# Single replacements in a minibinder against a bacterial HEPN domain

The starting design was an 81-residue minibinder with two helices, and modelling found no reliable way to seat it on its target, a bacterial HEPN domain-containing protein. All structures and effects described here were computed, and none was measured by experiment.

Target sequence: MKGDKIGVVRAWFKKAENDLITAEHTMKLKHPPCDTVCFHAQQCAEKYLKGFLTFHEIDFPKTHSLEDLVSLCRDKSSSIESELEGIETLSSYGVEVRYPDEIYYDIPKEDALEAIDIAKRVKAVILKYLEGKI

Starting design: SEEELEELEERDERLLAQYAALFPIYVKAVDALEDVDWYITFEGPTEAAIEEAEELQEAVDALDETLGAILQAAIDTIALM

Modelled complex:
Amino acid sequence: MKGDKIGVVRAWFKKAENDLITAEHTMKLKHPPCDTVCFHAQQCAEKYLKGFLTFHEIDFPKTHSLEDLVSLCRDKSSSIESELEGIETLSSYGVEVRYPDEIYYDIPKEDALEAIDIAKRVKAVILKYLEGKI
Amino acid sequence: SEEELEELEERDERLLAQYAALFPIYVKAVDALEDVDWYITFEGPTEAAIEEAEELQEAVDALDETLGAILQAAIDTIALM
């Protein structure tokens, strides 16, 4: 009863959805802080991947590397990496926001929108694979 | 009115400034929590490390709630403009 797997997976997905909602709402601002948007998009993708790994009872390290999390997902879906193109770009935002440089403080709106689109693809792919199971 | 619009614009700017001030603190708290969780995983759990992780998780949750409220207030303000 306590700590049931499906409950934990749903908790991951709820937190991921909150990150996506925050990223999209932040883009409604007149001058959105695009580094914040990209951070939340990366967090959304990270949490969906961790929920998938939790569902399949695959241990994962604490990491911001979306590539590493996706590589762990390979055992359950041979096509998952090809469905998640752009993951490397999104993965870098988990690191670059924490260590500011010129790219982070001047991220164009187009790049922030792309980050959201990539996070939405990760969400759609993960939910597709778990359809009917959660 | 023009005065009402100016007041809404000033409120929007203040809310965004509050958000911008808190966001780096939130990111640092998330990063610190991840470091402690990594330490627990690879160096072994100690009572001190577990307690620190719990305190950091509480801080992260509180900051997330506060940032969400500020964002919602800013969105609501823009909707009136």

Each mutant carried one replacement in the binder and was compared with the parent sequence, meaning the best design up to that point.

## Binder helix 2 and the middle of helix 1

Leu71Gln put a polar amide in place of a hydrophobic side chain on helix 2. With the starting pose uncertain, Leu71 had no assignable contacts. The replacement was predicted to make no real difference to binding. Gln71 formed a hydrogen bond to target Thr26 and lay against Thr26 and Leu29, but this was apparently too little to improve the interface, and the parent sequence was kept.

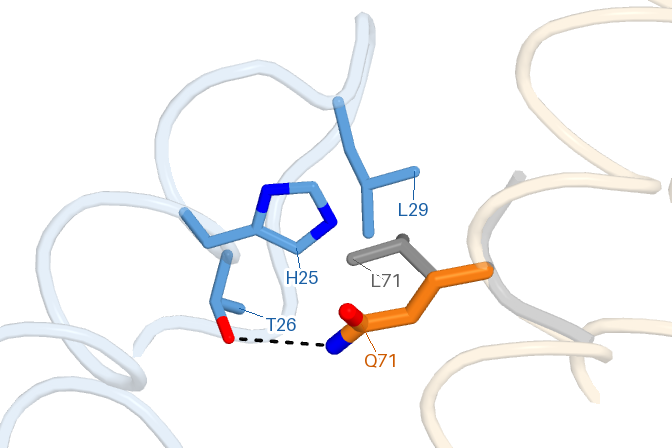
Leu71Gln near target His25, Thr26 and Leu29, with the old binder laid onto the new pose, the old side chain in gray, the new one in orange and target residues in blue. Dashes in these pictures mark polar contacts in a single prediction; only those that persist from model to model count as bonds in the text.

Ile75Val shortened another helix 2 residue whose partners were unknown. The sequence containing it was predicted to bind about as tightly as before and was not carried forward. Val75 found no consistent contact with the target, so the result said little about the size preferred there.

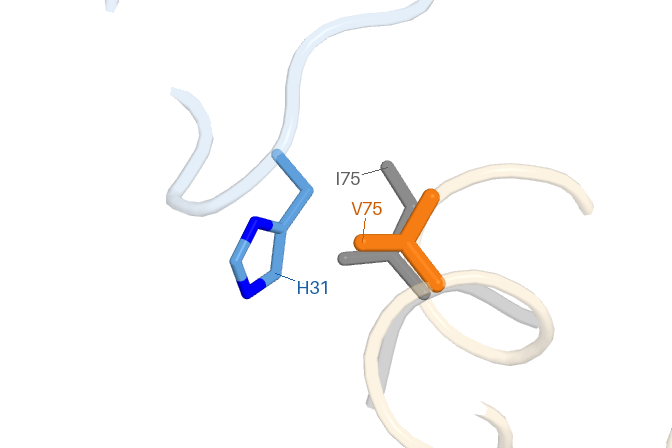
Ile75Val with target His31, the old binder laid onto the new pose.

Leu71Phe exchanged the unplaced leucine for an aromatic ring. Carrying it, the binder formed a modelled interaction that roughly matched that of the parent sequence, and leucine stayed. This mutant could not be positioned reliably either, suggesting that extra hydrophobic bulk at 71 was not enough to settle the complex.

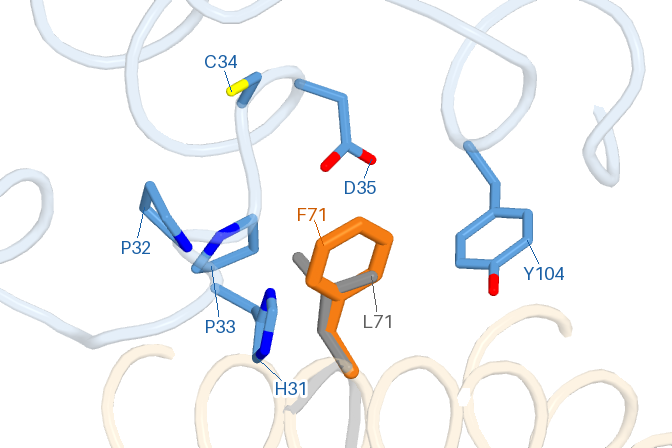
Leu71Phe with target His31, Pro32, Pro33, Cys34, Asp35 and Tyr104, the old binder superimposed on the new pose.

Leu33Ile moved the branch point of a helix 1 side chain that likewise had no defined partners. Predicted binding moved neither up nor down to any real extent, and the replacement was dropped. Ile33 made no lasting contact with the target, which probably left its shape with little to influence.

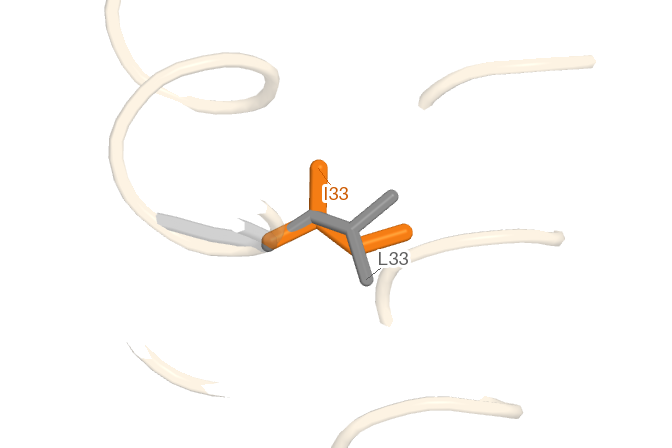
Leu33Ile, with the old binder laid onto the new pose and no target residue near enough to draw.

Val30Asp introduced a negative charge on helix 1, where the valine's contacts were undetermined. The replacement left computed binding about the same, and valine was retained. Asp30 only grazed target Phe39 and Gln43, and its carboxylate gained no salt bridge that might have helped to hold the helix in place.

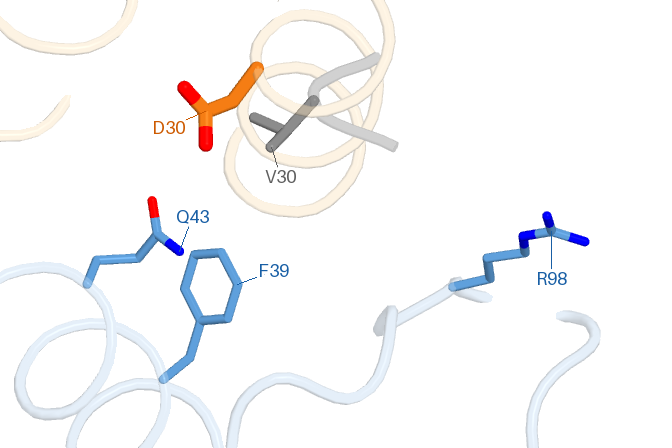
Val30Asp with target Phe39, Gln43 and Arg98.

Ile75Asn replaced the isoleucine, still without known partners, with a small amide. The resulting sequence was predicted to bind with essentially unchanged tightness and was set aside. Asn75 just brushed target Leu29. Against a parent with no settled pose, a neutral result was weak evidence that a position did not matter, since there may have been little interaction to lose.

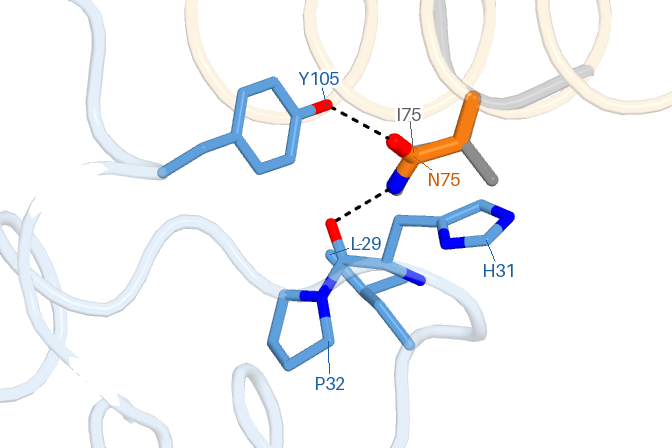
Ile75Asn with target Leu29, His31, Pro32 and Tyr105, the old binder overlaid on the new pose.

Leu71Ile exchanged the leucine, whose contacts remained undefined, for its isomer. With this replacement, the binder formed a predicted interaction stronger than that of the parent sequence. Ile71 rested against His25 and Thr26 on a target helix. Isoleucine branches closer to the backbone than leucine does, and that shape may have suited the surface. Fit seemed a better explanation than hydrophobicity alone, because neither phenylalanine nor polar glutamine had differed much from leucine. Leu71Ile was carried forward.

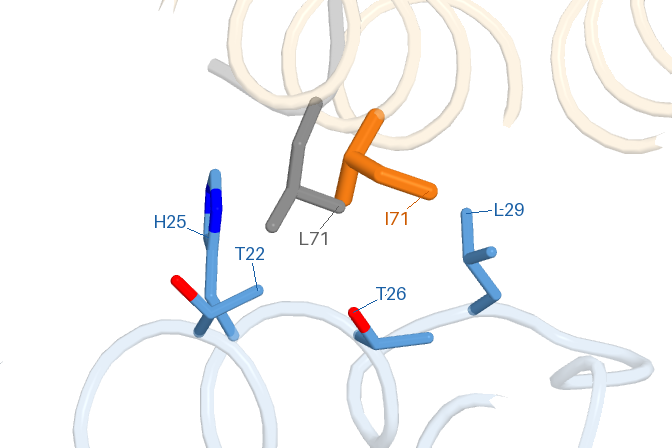
Leu71Ile with target Thr22, His25, Thr26 and Leu29.

Ala74Ser added a hydroxyl to a helix 2 residue in glancing contact with target Leu29. The direction of predicted binding was downward, and alanine stayed. Ser74 touched Leu29 just as lightly, so the contacts did not explain the loss. Serine's lower helix propensity, or the cost of a hydroxyl beside a hydrophobic group, may have contributed.

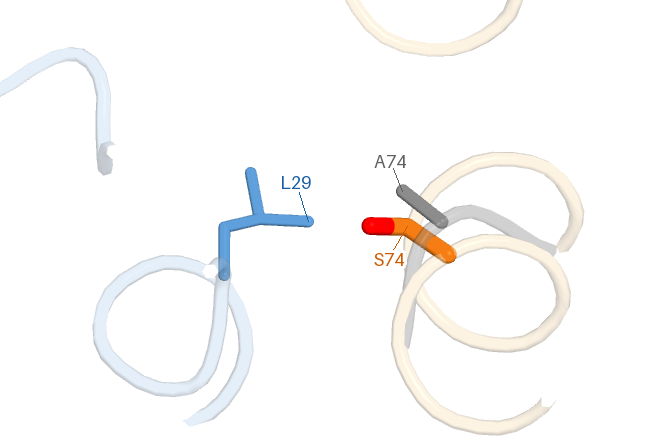
Ala74Ser beside target Leu29.

## The surface around target Thr36

Phe23Asn put a small polar group in place of a helix 1 ring that lay against target Thr36, Phe39 and Val97. The replacement was predicted to make the design bind worse. The mutant no longer had a dependable pose, which suggested that the ring helped anchor the binder on this largely nonpolar patch and that asparagine could not cover it. Phe23 was retained.

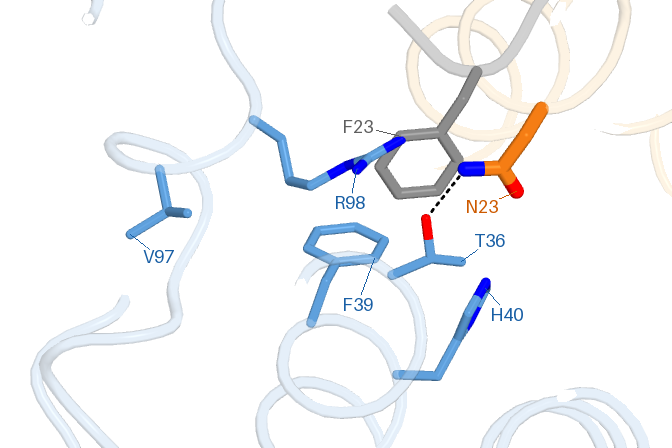
Phe23Asn with target Thr36, Phe39, His40, Val97 and Arg98.

Tyr19His changed the residue one turn earlier on helix 1, where tyrosine rested on target Thr36. The sequence containing it was predicted to bind far more tightly. His19 still contacted Thr36, while on helix 2 the binder's Ile71 gained contact with target Leu29. The smaller polar ring may have let the binder seat itself better, although these modest contact changes did not fully account for so large a gain. Tyr19His joined Leu71Ile in the parent sequence.

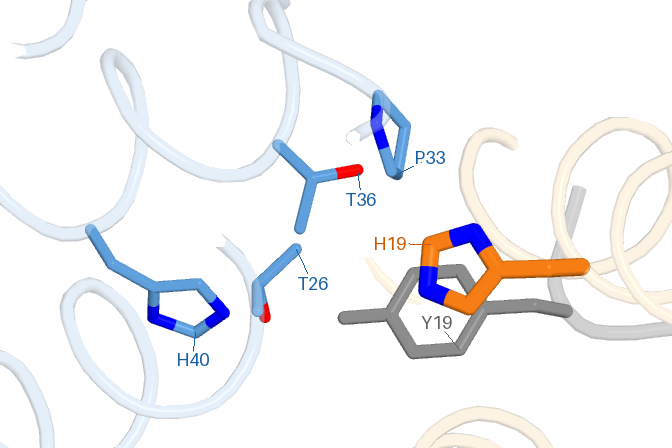
Tyr19His with target Thr26, Pro33, Thr36 and His40.

## The target's Lys62 loop and binder positions 76 and 19

Trp38Tyr reduced the size of a helix 1 aromatic residue that lay on Pro61 and Lys62 in a target loop. Carrying tyrosine, the binder formed a computed interaction about equal to that of the parent sequence. Tyr38 kept the contact with Lys62 but lost Pro61. Aromatic faces can lie along the hydrocarbon part of a lysine, and the smaller ring apparently served well enough. With no gain from the change, tryptophan stayed.

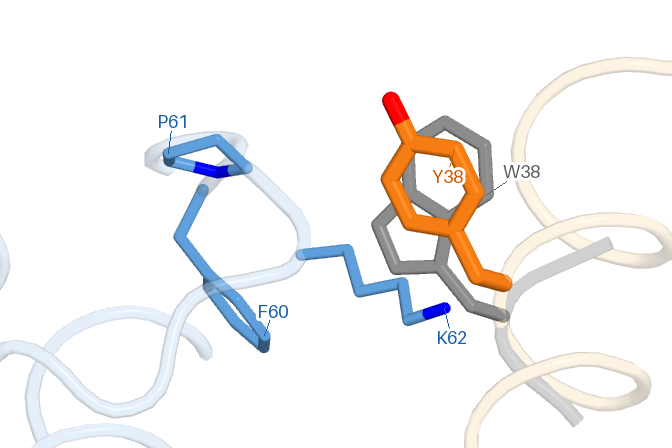
Trp38Tyr with target Phe60, Pro61 and Lys62.

Asp76Glu lengthened an acidic helix 2 residue that had no persistent target contact. Predicted binding stayed about level, and the parent sequence was unchanged. Glu76 found no partner either. Elsewhere, binder Ile71 lost target Leu29, and binder Gln72 lost both its hydrogen bond and its packing with target His25. Those contacts therefore seemed to count for little, a further reason not to credit the Tyr19His gain to Leu29 alone.

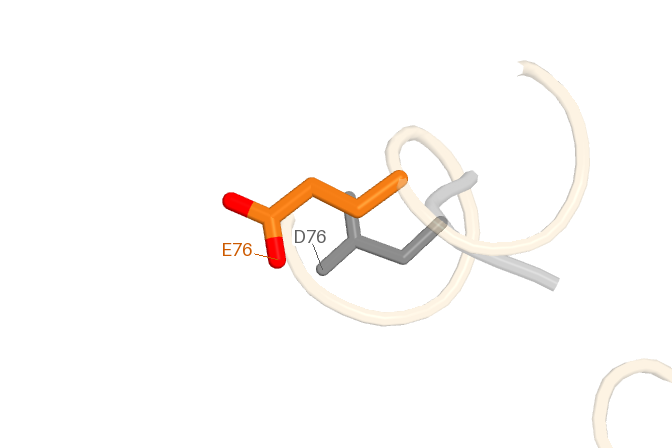
Asp76Glu, with no target residue close enough to be shown.

Trp38Gln replaced the indole on target Pro61 and Lys62 with a flexible amide. This made modelled binding worse, and it was not kept. Gln38 contacted only Lys62, and a new contact between binder Val30 and target Phe39 did not compensate. Since tyrosine had also given up Pro61 without penalty, the missing aromatic surface was the likelier cause.

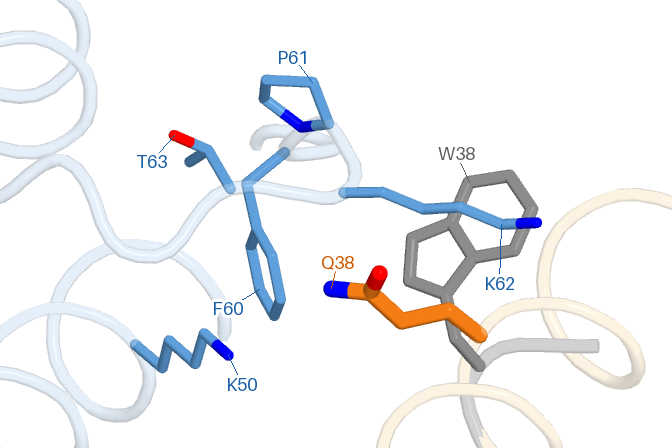
Trp38Gln with target Lys50, Phe60, Pro61, Lys62 and Thr63.

Trp38Leu put a branched aliphatic side chain where the same indole met target Pro61 and Lys62. The sequence containing it was predicted to bind far more loosely and was discarded. Leu38 still touched Lys62, and binder Gln57 gained a hydrogen bond to target Lys15. Hydrophobicity alone seemed unable to stand in for a ring. Tyrosine, glutamine and leucine had all reached Lys62, so that contact did not explain why leucine fared worst.

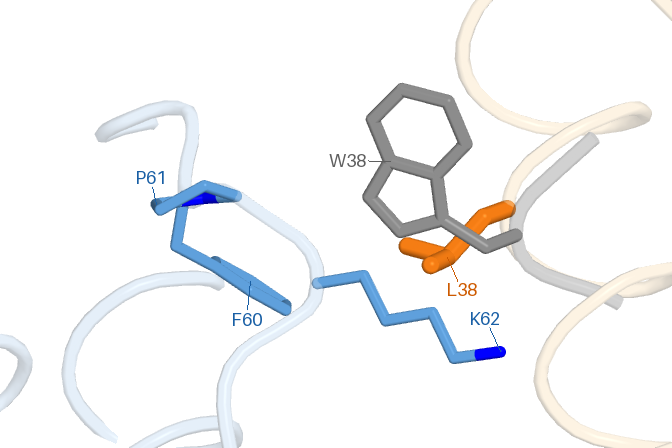
Trp38Leu with target Phe60, Pro61 and Lys62.

His19Phe exchanged the imidazole resting on target Thr36 for a nonpolar ring. With phenylalanine, the binder formed a predicted interaction far weaker than that of the parent sequence. Phe19 reached target Pro33 as well as Thr36. Binder Gln57 gained a hydrogen bond to target Lys15, and binder Gln72 lost its packing against target His25. Both phenylalanine and tyrosine had now ranked far below histidine, pointing to its smaller size or its ring nitrogens as the useful feature, although no hydrogen bond from His19 to the target was seen. Histidine was retained.

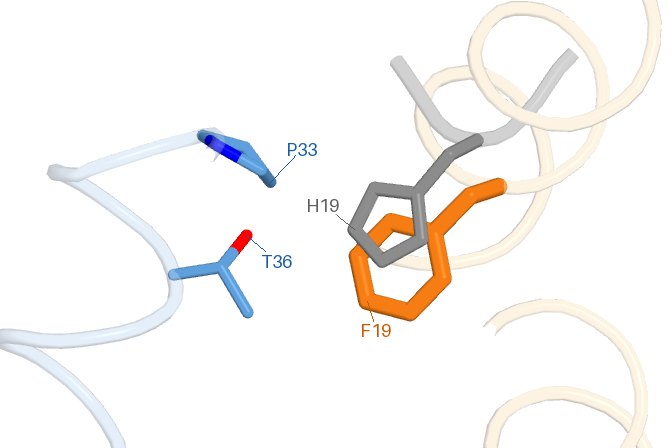
His19Phe with target Pro33 and Thr36.

## The target's polar surface and the loop at Phe60

Asp37Glu added a methylene to a helix 1 aspartate that made no regular contact with the target. Predicted binding moved upward. Glu37 formed a salt bridge with target Lys15. As the charge was unchanged, the benefit most likely came from reach. The same lengthening had done nothing at binder position 76, where it found no partner. Asp37Glu was added to the parent sequence.

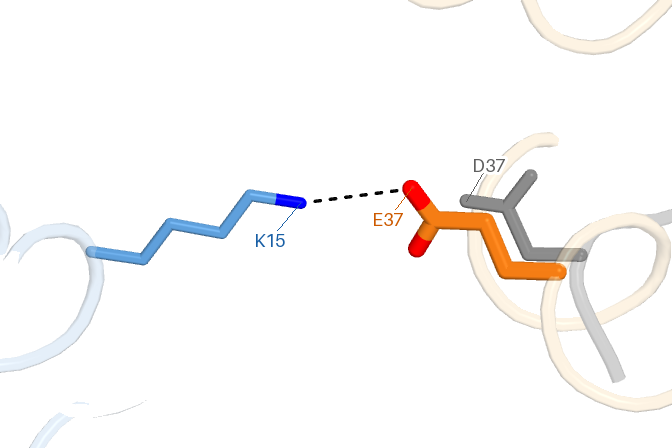
Asp37Glu with target Lys15.

Glu34Gln neutralized a helix 1 carboxylate that sat close to the like charge of target Glu46. The replacement was predicted to make the design bind better. Gln34 formed a hydrogen bond to target Gln43, and binder Trp38 gained packing against target Phe60. The amide probably relieved repulsion while keeping the length needed to reach a polar partner, though these contributions could not be separated. Glu34Gln was carried forward.

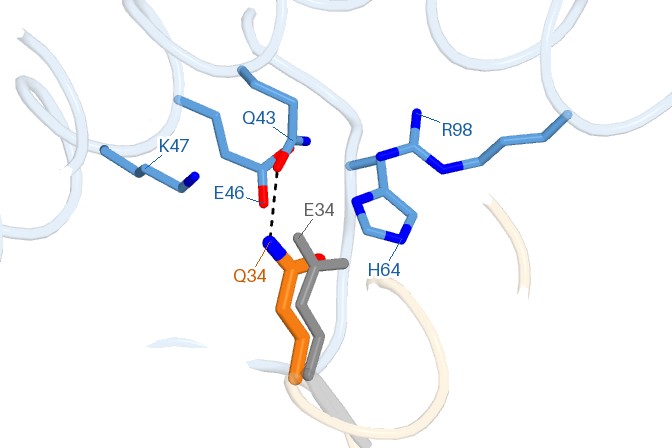
Glu34Gln with target Gln43, Glu46, Lys47, His64 and Arg98.

Val30His placed a polar ring where valine only skimmed target Phe39 and Gln43. The sequence containing it was computed to bind about as tightly as its parent, and valine stayed. His30 lay against target Gln43 and formed hydrogen bonds to both Gln43 and Lys47, but binder Asp31 lost its hydrogen bond to target His64. That loss, or the cost of removing water from the polar groups, may have cancelled the gains.

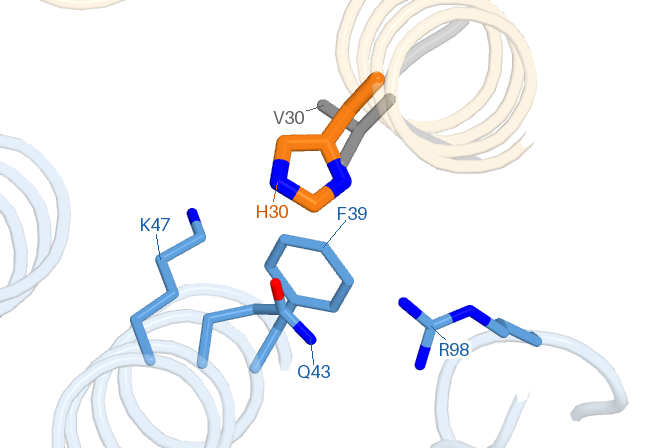
Val30His with target Phe39, Gln43, Lys47 and Arg98.

Trp38Gln was made again in the updated parent sequence, where the tryptophan lay across target Phe60, Pro61 and Lys62 and formed a hydrogen bond to the Phe60 backbone. Carrying glutamine, the binder formed a weaker predicted interaction than its parent. Gln38 preserved the hydrogen bond and the contacts with Pro61 and Lys62, but lost the packing against Phe60. Binder Asp35 gained packing and a salt bridge with target Lys62, which did not make up the difference. In both backgrounds the aromatic surface appeared to be what mattered, and Trp38 was kept.

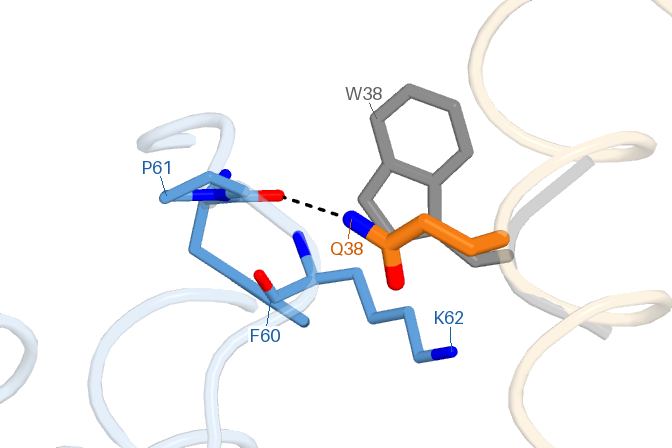
Trp38Gln with target Phe60, Pro61 and Lys62.

## The whole interface

The best design combined Tyr19His, Glu34Gln, Asp37Glu and Leu71Ile. It was predicted to bind far better than the starting design, and its interface was modelled with confidence.

Final design: SEEELEELEERDERLLAQHAALFPIYVKAVDALQDVEWYITFEGPTEAAIEEAEELQEAVDALDETLGAIIQAAIDTIALM

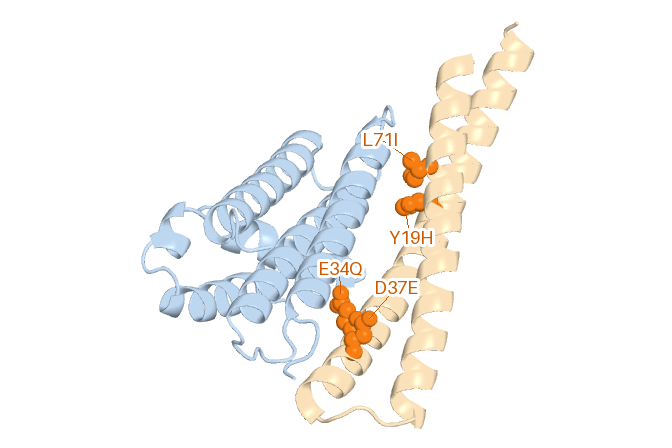
The whole final complex, with the target in pale blue, the binder in pale orange and the side chains that differ from the start as orange spheres.

Binder helix 1 carried most of the modelled interface. His19 met target Thr36, and binder Phe23 covered target Thr36, Phe39 and Val97. Binder Tyr26 and Val27 also lay against target Phe39 and reached target His40 and Arg98, respectively. In the polar stretch that followed, binder Asp31 paired with target His64 and Arg98, Gln34 with target Gln43, and Glu37 with target Lys15. Binder Trp38 and Phe42 together covered the target loop from Asp59 to Lys62. On helix 2, Ile71, Ile75 and Ile78 formed a hydrophobic ridge against target His25, Thr26 and Lys28 through Lys30, while binder Gln72 formed a hydrogen bond to target His25.

For this target, the predictions favored a binder with histidine at 19, phenylalanine at 23, an aromatic ring such as tryptophan or tyrosine at 38, and isoleucine at 71. Across the charged surface they favored a neutral amide at 34 and an acid at 37 long enough to reach target Lys15. The roles of binder positions 26, 27, 31, 42, 72 and 78 rested on modelled contacts alone. The replacements tried at 30, 33, 75 and 76 made little difference, although 33 and 75 were varied only before the pose had settled.

The predictions disfavored six-membered rings at binder position 19, a small polar residue at 23, nonaromatic side chains at 38, serine in place of alanine at 74, and a negative charge facing target Glu46. Added contacts often brought no benefit, and the favored side chains were those whose shape, length and charge appeared to suit the target surface opposite them.